# Side-chain choices in a minibinder for a HicB family antitoxin

This site posed a problem of mixed chemistry: a binder had to cover exposed nonpolar side chains while accommodating nearby carboxylates and backbone groups that would otherwise bond to water. The target was a HicB family antitoxin from Chloroflexota, and the binder had 89 residues. All structures and binding outcomes were computed, not measured at the bench.

Target sequence: MTTTEETAPPRTEPHDPMDDPEIAARVAEYLELPYTISLVYDTSGGPPAWVVWVEELPGCISQGDTAEEATEMIREAMELWIGGHIEEGWEVPPPKDRFTEHSGKFQVRLPVGLHGRLAAVAEDEGVSLNQLVTAILAEGVGWRPAGERKRKRSRT

Starting binder: SEEEDEELIKIIKRRVEVLKKRGFRFKKPKGVAKIVLKRAEEDAKGLPPKLKEFAEELIEKAKKEPTPSTVLELAAALQRFAHRLEQLQ

Backbone model:
């Protein structure tokens, strides 16, 4: 009696999410993204090991006897992490922005009069102070939001 | 909910059976690194009662008998514990 798997029975048995071609394809796409992988040689107790984890994927951690093995193990751990989350309908966090050294937050010390003028202009334009300052800084450094790039203007 | 937590335990156990059948896709660890145990212990502190008890059982098993099976079981559970902890925040 040959087994036909065209229509799967109810899922009461162990299931590998990577056996689903659609999930496997989506996982492959995630594996190409620039996730942050941390690697540490742990000699602090028990057998020494290379411990590896993915910063953006909580609980996605593994270990190996060599750094090379740990790197291989984390790829498999990512497949299970991501594939399992997709199968359950859970969110898969994207990699952190490569500009994470800069949080987008910083402090400046302004003259009191300038601060007051910025606040007044923001109120007059119906935007928050943060929105106004962001717009001014973006214009000042020639920055545009992702997916949109200003052409150089001709000066007249 | 406690019912969702019981279901999560069942999912983790089914996932462990998949890992055992795969064998070659996950290398057999020689033991549990202290960093991994520490991570598991910290996660367990934040888990609801049924999951916390299960996590502590897995941690103790891996510490007492650090075999490929007990280490893989703990690793598989950590992925799901992390998800549950995010829901609680």
């Amino acid at each position: 009696m040959t087994t036909t798997e065209e229509t799967a029975p109810p899922r009461t048995e162990p299931h590998d999410p990577m056996d689903d071609p659609e999930i496997a394809a989506r996982v492959a796409e995630y594996l190409e993204l620039p996730y942050t992988i941390s690697l540490v040689y742990d000699t602090s107790g028990g057998p020494p090991a290379w411990v590896v984890w993915v910063e953006e994927l909580p609980g996605c951690i593994s270990q190996g006897d060599t750094a090379e093995e740990a790197t291989e193990m984390i790829r498999e751990a990512m497949e299970l992490w991501i594939g399992g989350h997709i199968e359950e309908g859970w969110e898969v966090p994207p990699p952190k922005d490569r500009f994470t050294e800069h949080s987008g937050k910083f402090q400046v010390r302004l003259p009191v009069g300038l601060h007051g003028r910025l606040a007044a202009v923001a109120e007059d334009e119906g935007v928050s102070l943060n929105q106004l300052v962001t717009a001014i800084l973006a214009e000042g450094v020639g920055w545009r939001p992702a997916g949109e790039r200003k052409r150089k203007r001709s000066r007249t | 909910s406690e019912e969702e937590d019981e279901e999560l335990i069942k999912i983790i156990k089914r996932r462990v059976e998949v890992l055992k059948k795969r064998g070659f896709r996950f290398k057999k660890p020689k033991g549990v690194a202290k960093i991994v145990l520490k991570r598991a212990e910290e996660d367990a502190k934040g888990l609801p009662p049924k999951l916390k008890e299960f996590a502590e059982e897995l941690i103790e098993k891996a510490k007492k008998e650090p075999t490929p099976s007990t280490v893989l079981e703990l690793a598989a559970a950590l992925q799901r514990f992390a998800h549950r902890l995010e829901q609680l925040q």

Each trial changed the reference, meaning the best binder so far.

## Trial 1

In R22N+R25N+V32D, binder R22 on helix 1 had formed a salt bridge with target D16, while R25 and V32 only grazed the target. The variant was predicted to be far less able to bind. No reliable pose emerged, so the missing salt bridge was only one possible cause.

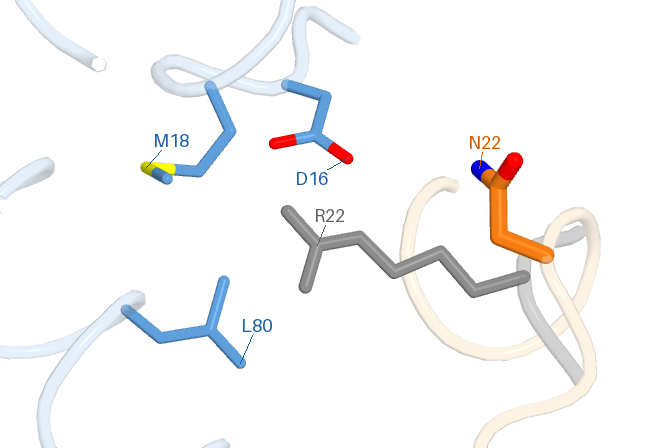
R22N overlaid on the earlier pose near target D16, M18 and L80, with the old side chain gray, the new orange and target residues blue. Only one of the repeated predictions is pictured each time, with dashes for its possible hydrogen bonds; the text follows the consensus of the predictions, so the two can differ.

## Trial 2

A33P+Q79S+H83F replaced residues hydrogen-bonded to target Q63, A77 and W90, respectively. The combination impaired predicted binding. The binder could not be placed confidently; proline's missing backbone NH or disrupted polar contacts on helix 4 might have contributed.

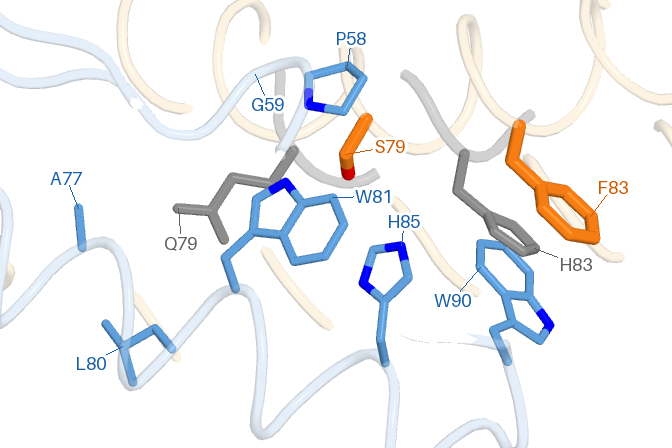
Q79S+H83F near target A77, W81 and W90.

## Trial 3

V32L+I35N+H83F altered residues that had brushed target Q63, packed against V40, D42 and V51, and bonded to W90, respectively. Relative to the reference, it was expected to bind worse. Its pose was uncertain, though asparagine plausibly suited the target's valines poorly.

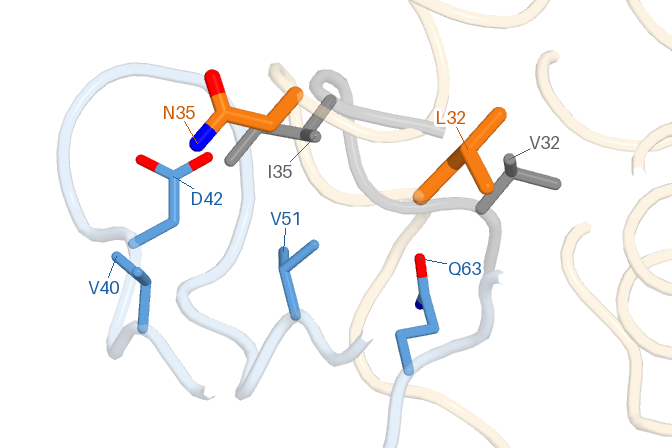
V32L+I35N near target V40, D42, V51 and Q63.

## Trial 4

G31R added a side chain on helix 2, where glycine's backbone had bonded to target Q63. Modelled binding was judged far better, and this became the reference.

Arginine lay against target V51 and formed a salt bridge with D42. The pose shifted, bringing binder L8 onto target W90 and binder F24 onto target A77, so the benefit may have reflected repositioning as well as charge pairing.

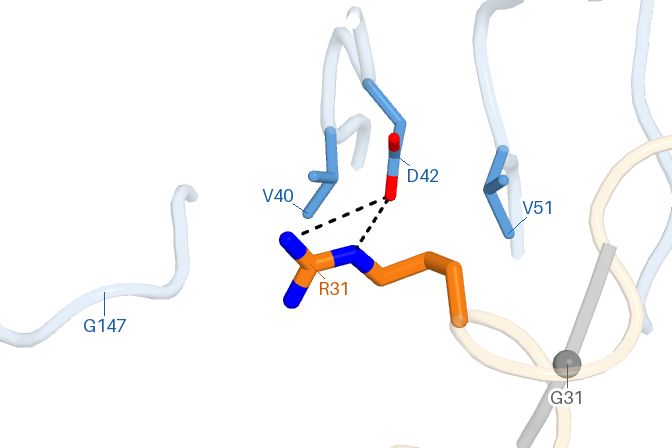
G31R near target V40, D42 and V51, with the old binder overlaid on the new pose.

## Trial 5

Before F26R+Q79S+H83R, the binder's loop residue F26 covered target I61 and Q63, while Q79 and H83 bonded to target H85 and W90. The swap left a far weaker predicted binder. R26 turned toward target M73 and E76, S79 kept only packing against W81, and R83 lost its hydrogen bond. Uncovering nonpolar I61 was one plausible cost.

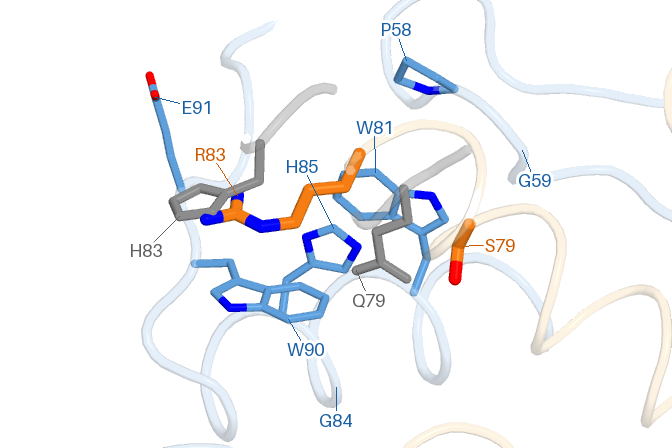
Q79S+H83R near target P58, W81, H85 and W90.

## Trial 6

L19K+F26M+R31V changed residues resting on target L80, on I61 and Q63, and on D42 and V51, respectively. The variant was predicted to be about as able to bind. Each replacement retained some packing, perhaps enough to make the salt bridge to D42 dispensable.

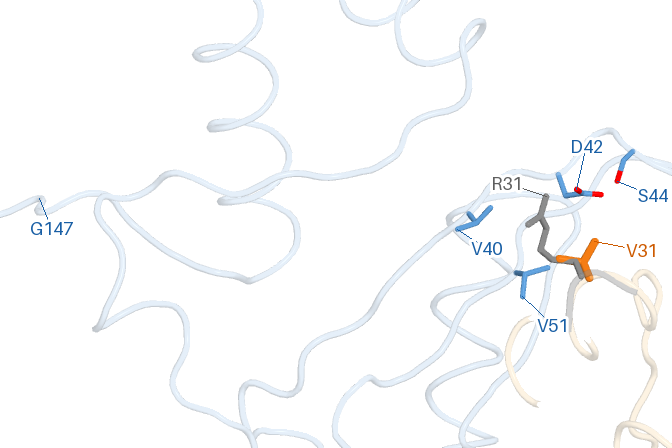
R31V near target D42 and V51.

## Trial 7

In I11W+F26M+K38H, binder I11 had grazed target E88, F26 had covered I61 and Q63, and K38 had lacked a steady partner. The set hardly moved computed binding. W11 bonded to target E88 and lay against W90, possibly offsetting the sparse contact made by M26.

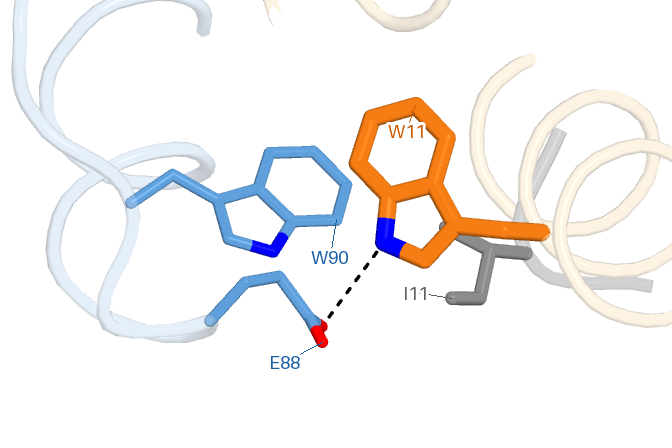
I11W near target E88 and W90.

## Trial 8

E17K+F26L+R31G replaced side chains touching target P14, the I61 strand and D42, respectively. It was expected to bind much like the reference. K17 stayed on P14 and L26 on target Q63, while G31 made little contact. New packing of binder K28 on target P47 and binder V32 on target V51 may have compensated.

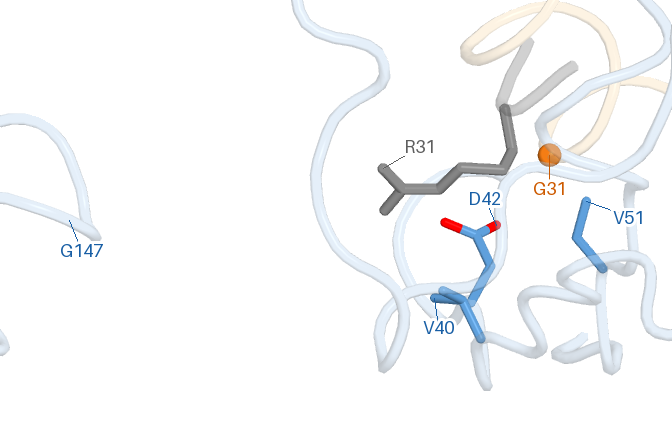
R31G near target V40, D42 and V51.

## Trial 9

R15L changed a helix 1 residue that had skimmed target P17, L80, G84 and E87. Modelled binding was judged equivalent. Leucine found no steady partner, suggesting that the arginine had contributed little in this pose.

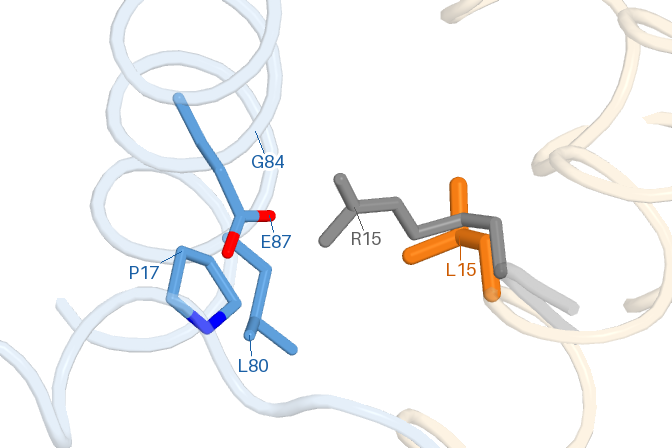
R15L near target P17, L80, G84 and E87.

## Trial 10

Before L19A+K28N+R80V, binder L19 rested on target L80, K28 bonded to the target backbone at S44 and P47, and R80 lay on target W90. The swap gave a stronger predicted binder, which became the reference.

A19 scarcely reached L80, N28 kept only a backbone bond to target Q63, and V80 stayed on W90. Binder R15 gained hydrogen bonds to target G84 and H85, a possible benefit that could not be traced to one change.

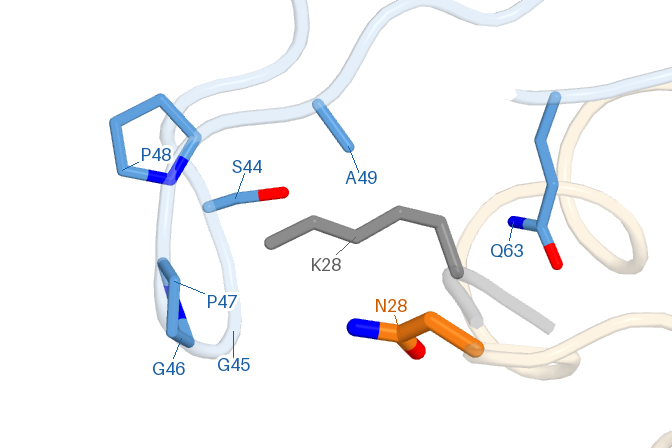
K28N near target S44, P47, A49 and Q63.

## Trial 11

R14I replaced a helix 1 arginine lightly touching target P14 and E88. The variant was predicted to bind about as well. Isoleucine merely brushed P14, consistent with a peripheral position.

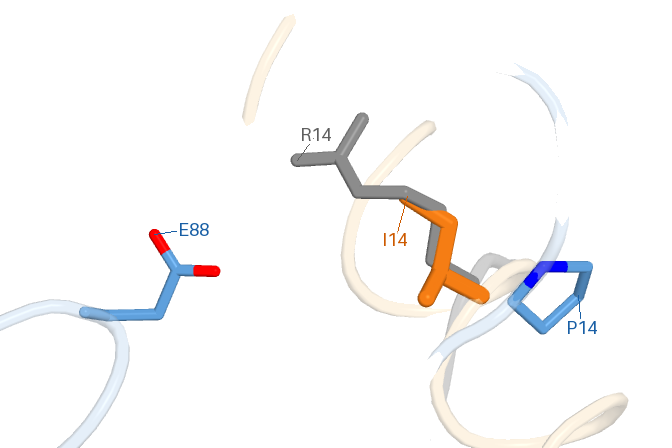
R14I near target P14 and E88.

## Trial 12

F24M altered a loop residue packed against target M73, E76, A77 and L80. It left computed binding about level. Methionine held only A77, but binder V18 gained contact with target L80, perhaps making up the difference.

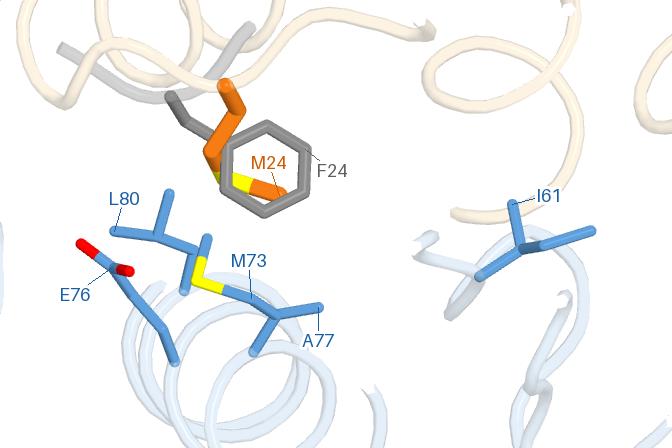
F24M near target M73, E76, A77 and L80.

## Trial 13

In R31G+R39Y+H83R, binder R31 had made backbone-directed bonds to target D42, S44, G46 and P47, while R39 and H83 had rested on target P58 and W90. Relative to the reference, expected binding was similar. G31 and Y39 made only glancing contacts, and R83 stayed on W90. Binder N28 engaged target G45 and P48, possibly standing in for R31.

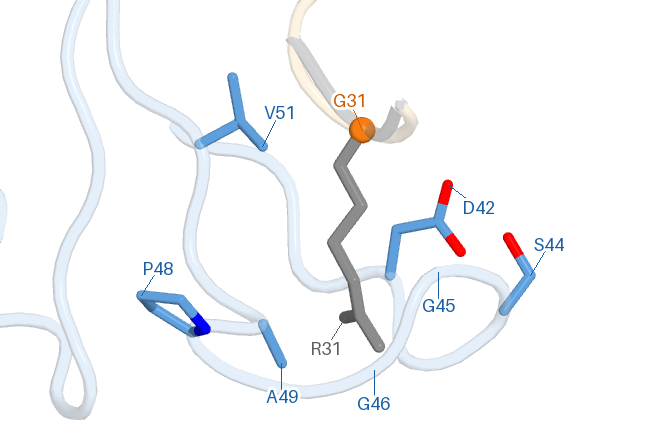
R31G near target D42, S44, G46 and V51.

## Trial 14

Before N28Q+R31G+Q79G, binder N28 bonded through its backbone to target Q63, R31 held the loop following target D42, and Q79 lay against target G59 and W81. Modelled binding was judged better, and all three changes entered the reference.

Q28 added packing on target P47 and A49, G31 made little contact, and G79 preserved a backbone bond with target P58. Binder H83 regained its bond to target W90. Glutamine's longer reach may have helped, although its effect was not isolated.

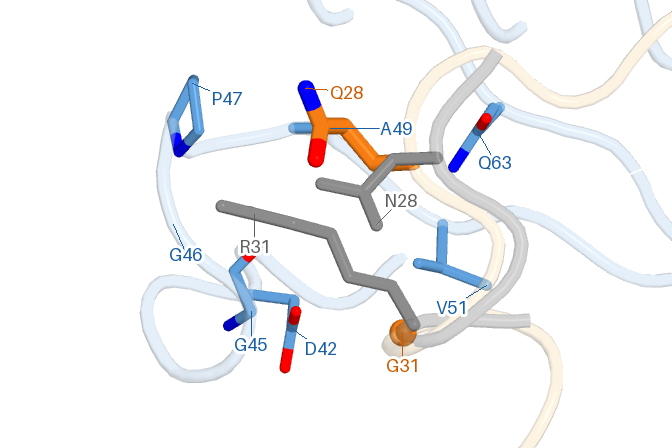
N28Q+R31G near target D42, P47, A49 and Q63.

## Trial 15

F26D+V32F+A75V surrounded target I61, which binder F26 and V32 had covered and A75 had grazed. The swap left a weaker predicted binder. F32 and V75 both packed on I61, but D26 had no steady contact, and binder F24 and Q28 lost packing. As with F26R, a charge here may have unsettled the loop.

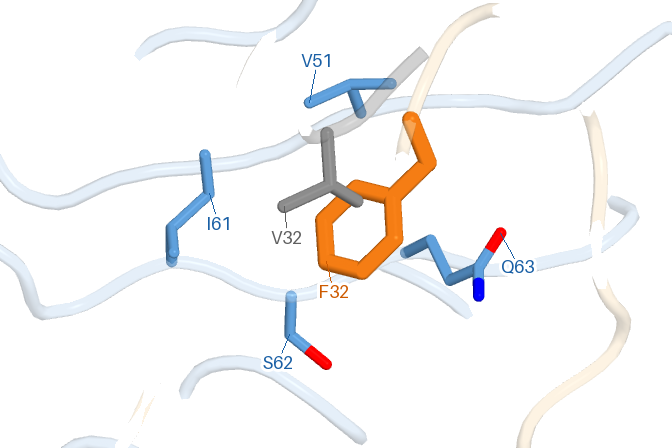
V32F near target V51, I61, S62 and Q63.

## Trial 16

R22H replaced an arginine that paired with target D16 and E79 and lay on L80. The variant was predicted to be about equally able to bind. Histidine hydrogen-bonded to D16 and still covered L80, which apparently sufficed without the salt bridges.

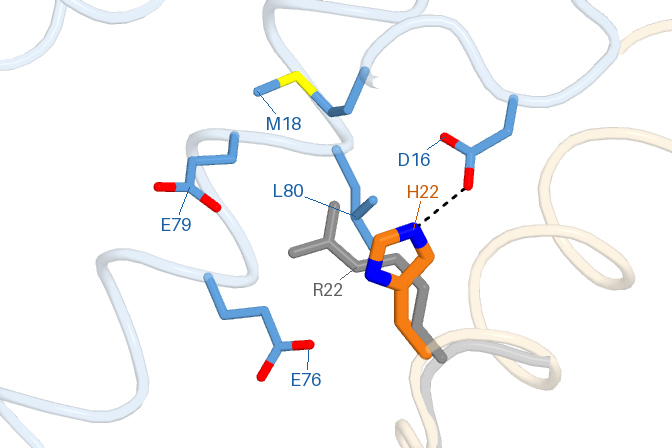
R22H near target D16, E79 and L80.

## Trial 17

In F24E+A75S+H83R, binder F24 had covered target S62, A77 and L80, A75 had skimmed P58, G59 and I61, and H83 had bonded to W90. Together they barely moved computed binding. The pose shifted, E24 and F26 lost their packing, and R83 touched W90 without bonding. New bonds from S75 to the target backbone at G59 and I61, with salt bridges elsewhere, may have balanced these losses.

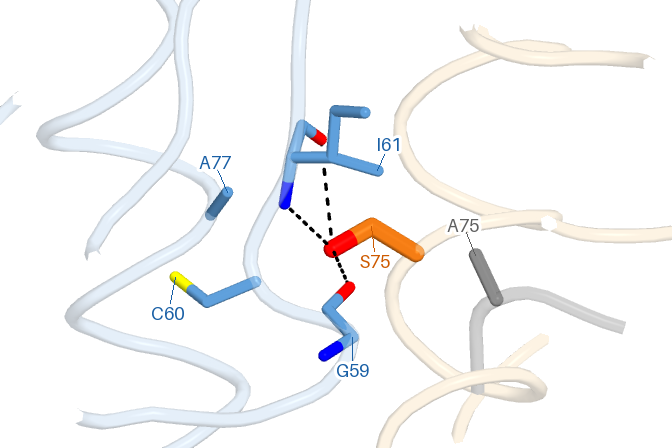
A75S near target G59, C60 and I61.

## Trial 18

Before Q28N+R39E+E73M, binder Q28 lay on target P47 and A49, R39 touched target P58, and E73 had no steady partner. The variant was expected to bind about like the reference. N28 traded packing for hydrogen bonds to target D42 and P47, seemingly an even exchange. E39 only brushed P58, and binder M73 stayed unengaged.

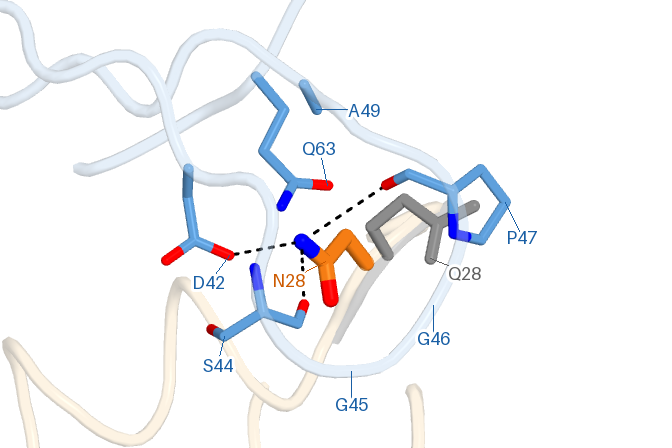
Q28N near target D42, P47, A49 and Q63.

## The resulting design

The best design came from trial 14 and was predicted to bind far better than the start, with a confidently modelled interface. Its net changes were L19A+K28Q+Q79G+R80V, position 31 having returned to glycine.

Final binder: SEEEDEELIKIIKRRVEVAKKRGFRFKQPKGVAKIVLKRAEEDAKGLPPKLKEFAEELIEKAKKEPTPSTVLELAAALGVFAHRLEQLQ

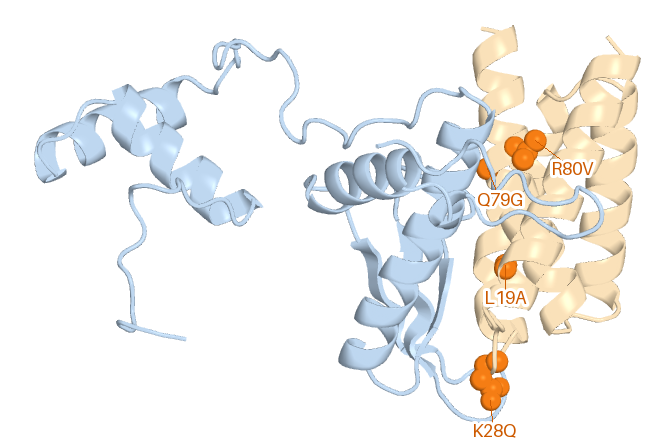
The final complex, with the target pale blue, the binder pale orange and side chains differing from the start as orange spheres.

## What the predictions favored

The predictions favored a nonpolar side chain at binder position 26 beside target I61 and Q63, with phenylalanine retained and methionine or leucine tolerated in combinations. Binder V32, I35 and V36 also covered I61. The backbone at binder positions 27 and 28 bonded to Q63, and either amide side chain suited position 28. Arginine at 31 helped greatly in the starting background but was later dispensable.

Binder L8, I11, V80 and H83 enclosed target W90, while glycine at 79 sufficed for a backbone bond to target P58. On helix 1, arginine or histidine at 22 supplied a hydrogen-bond donor for target D16.

The predictions argued against charge at binder position 26. Q79S, H83F, I35N, A33P and V32D also appeared only in variants with weaker predicted binding, although none of these changes was tested alone.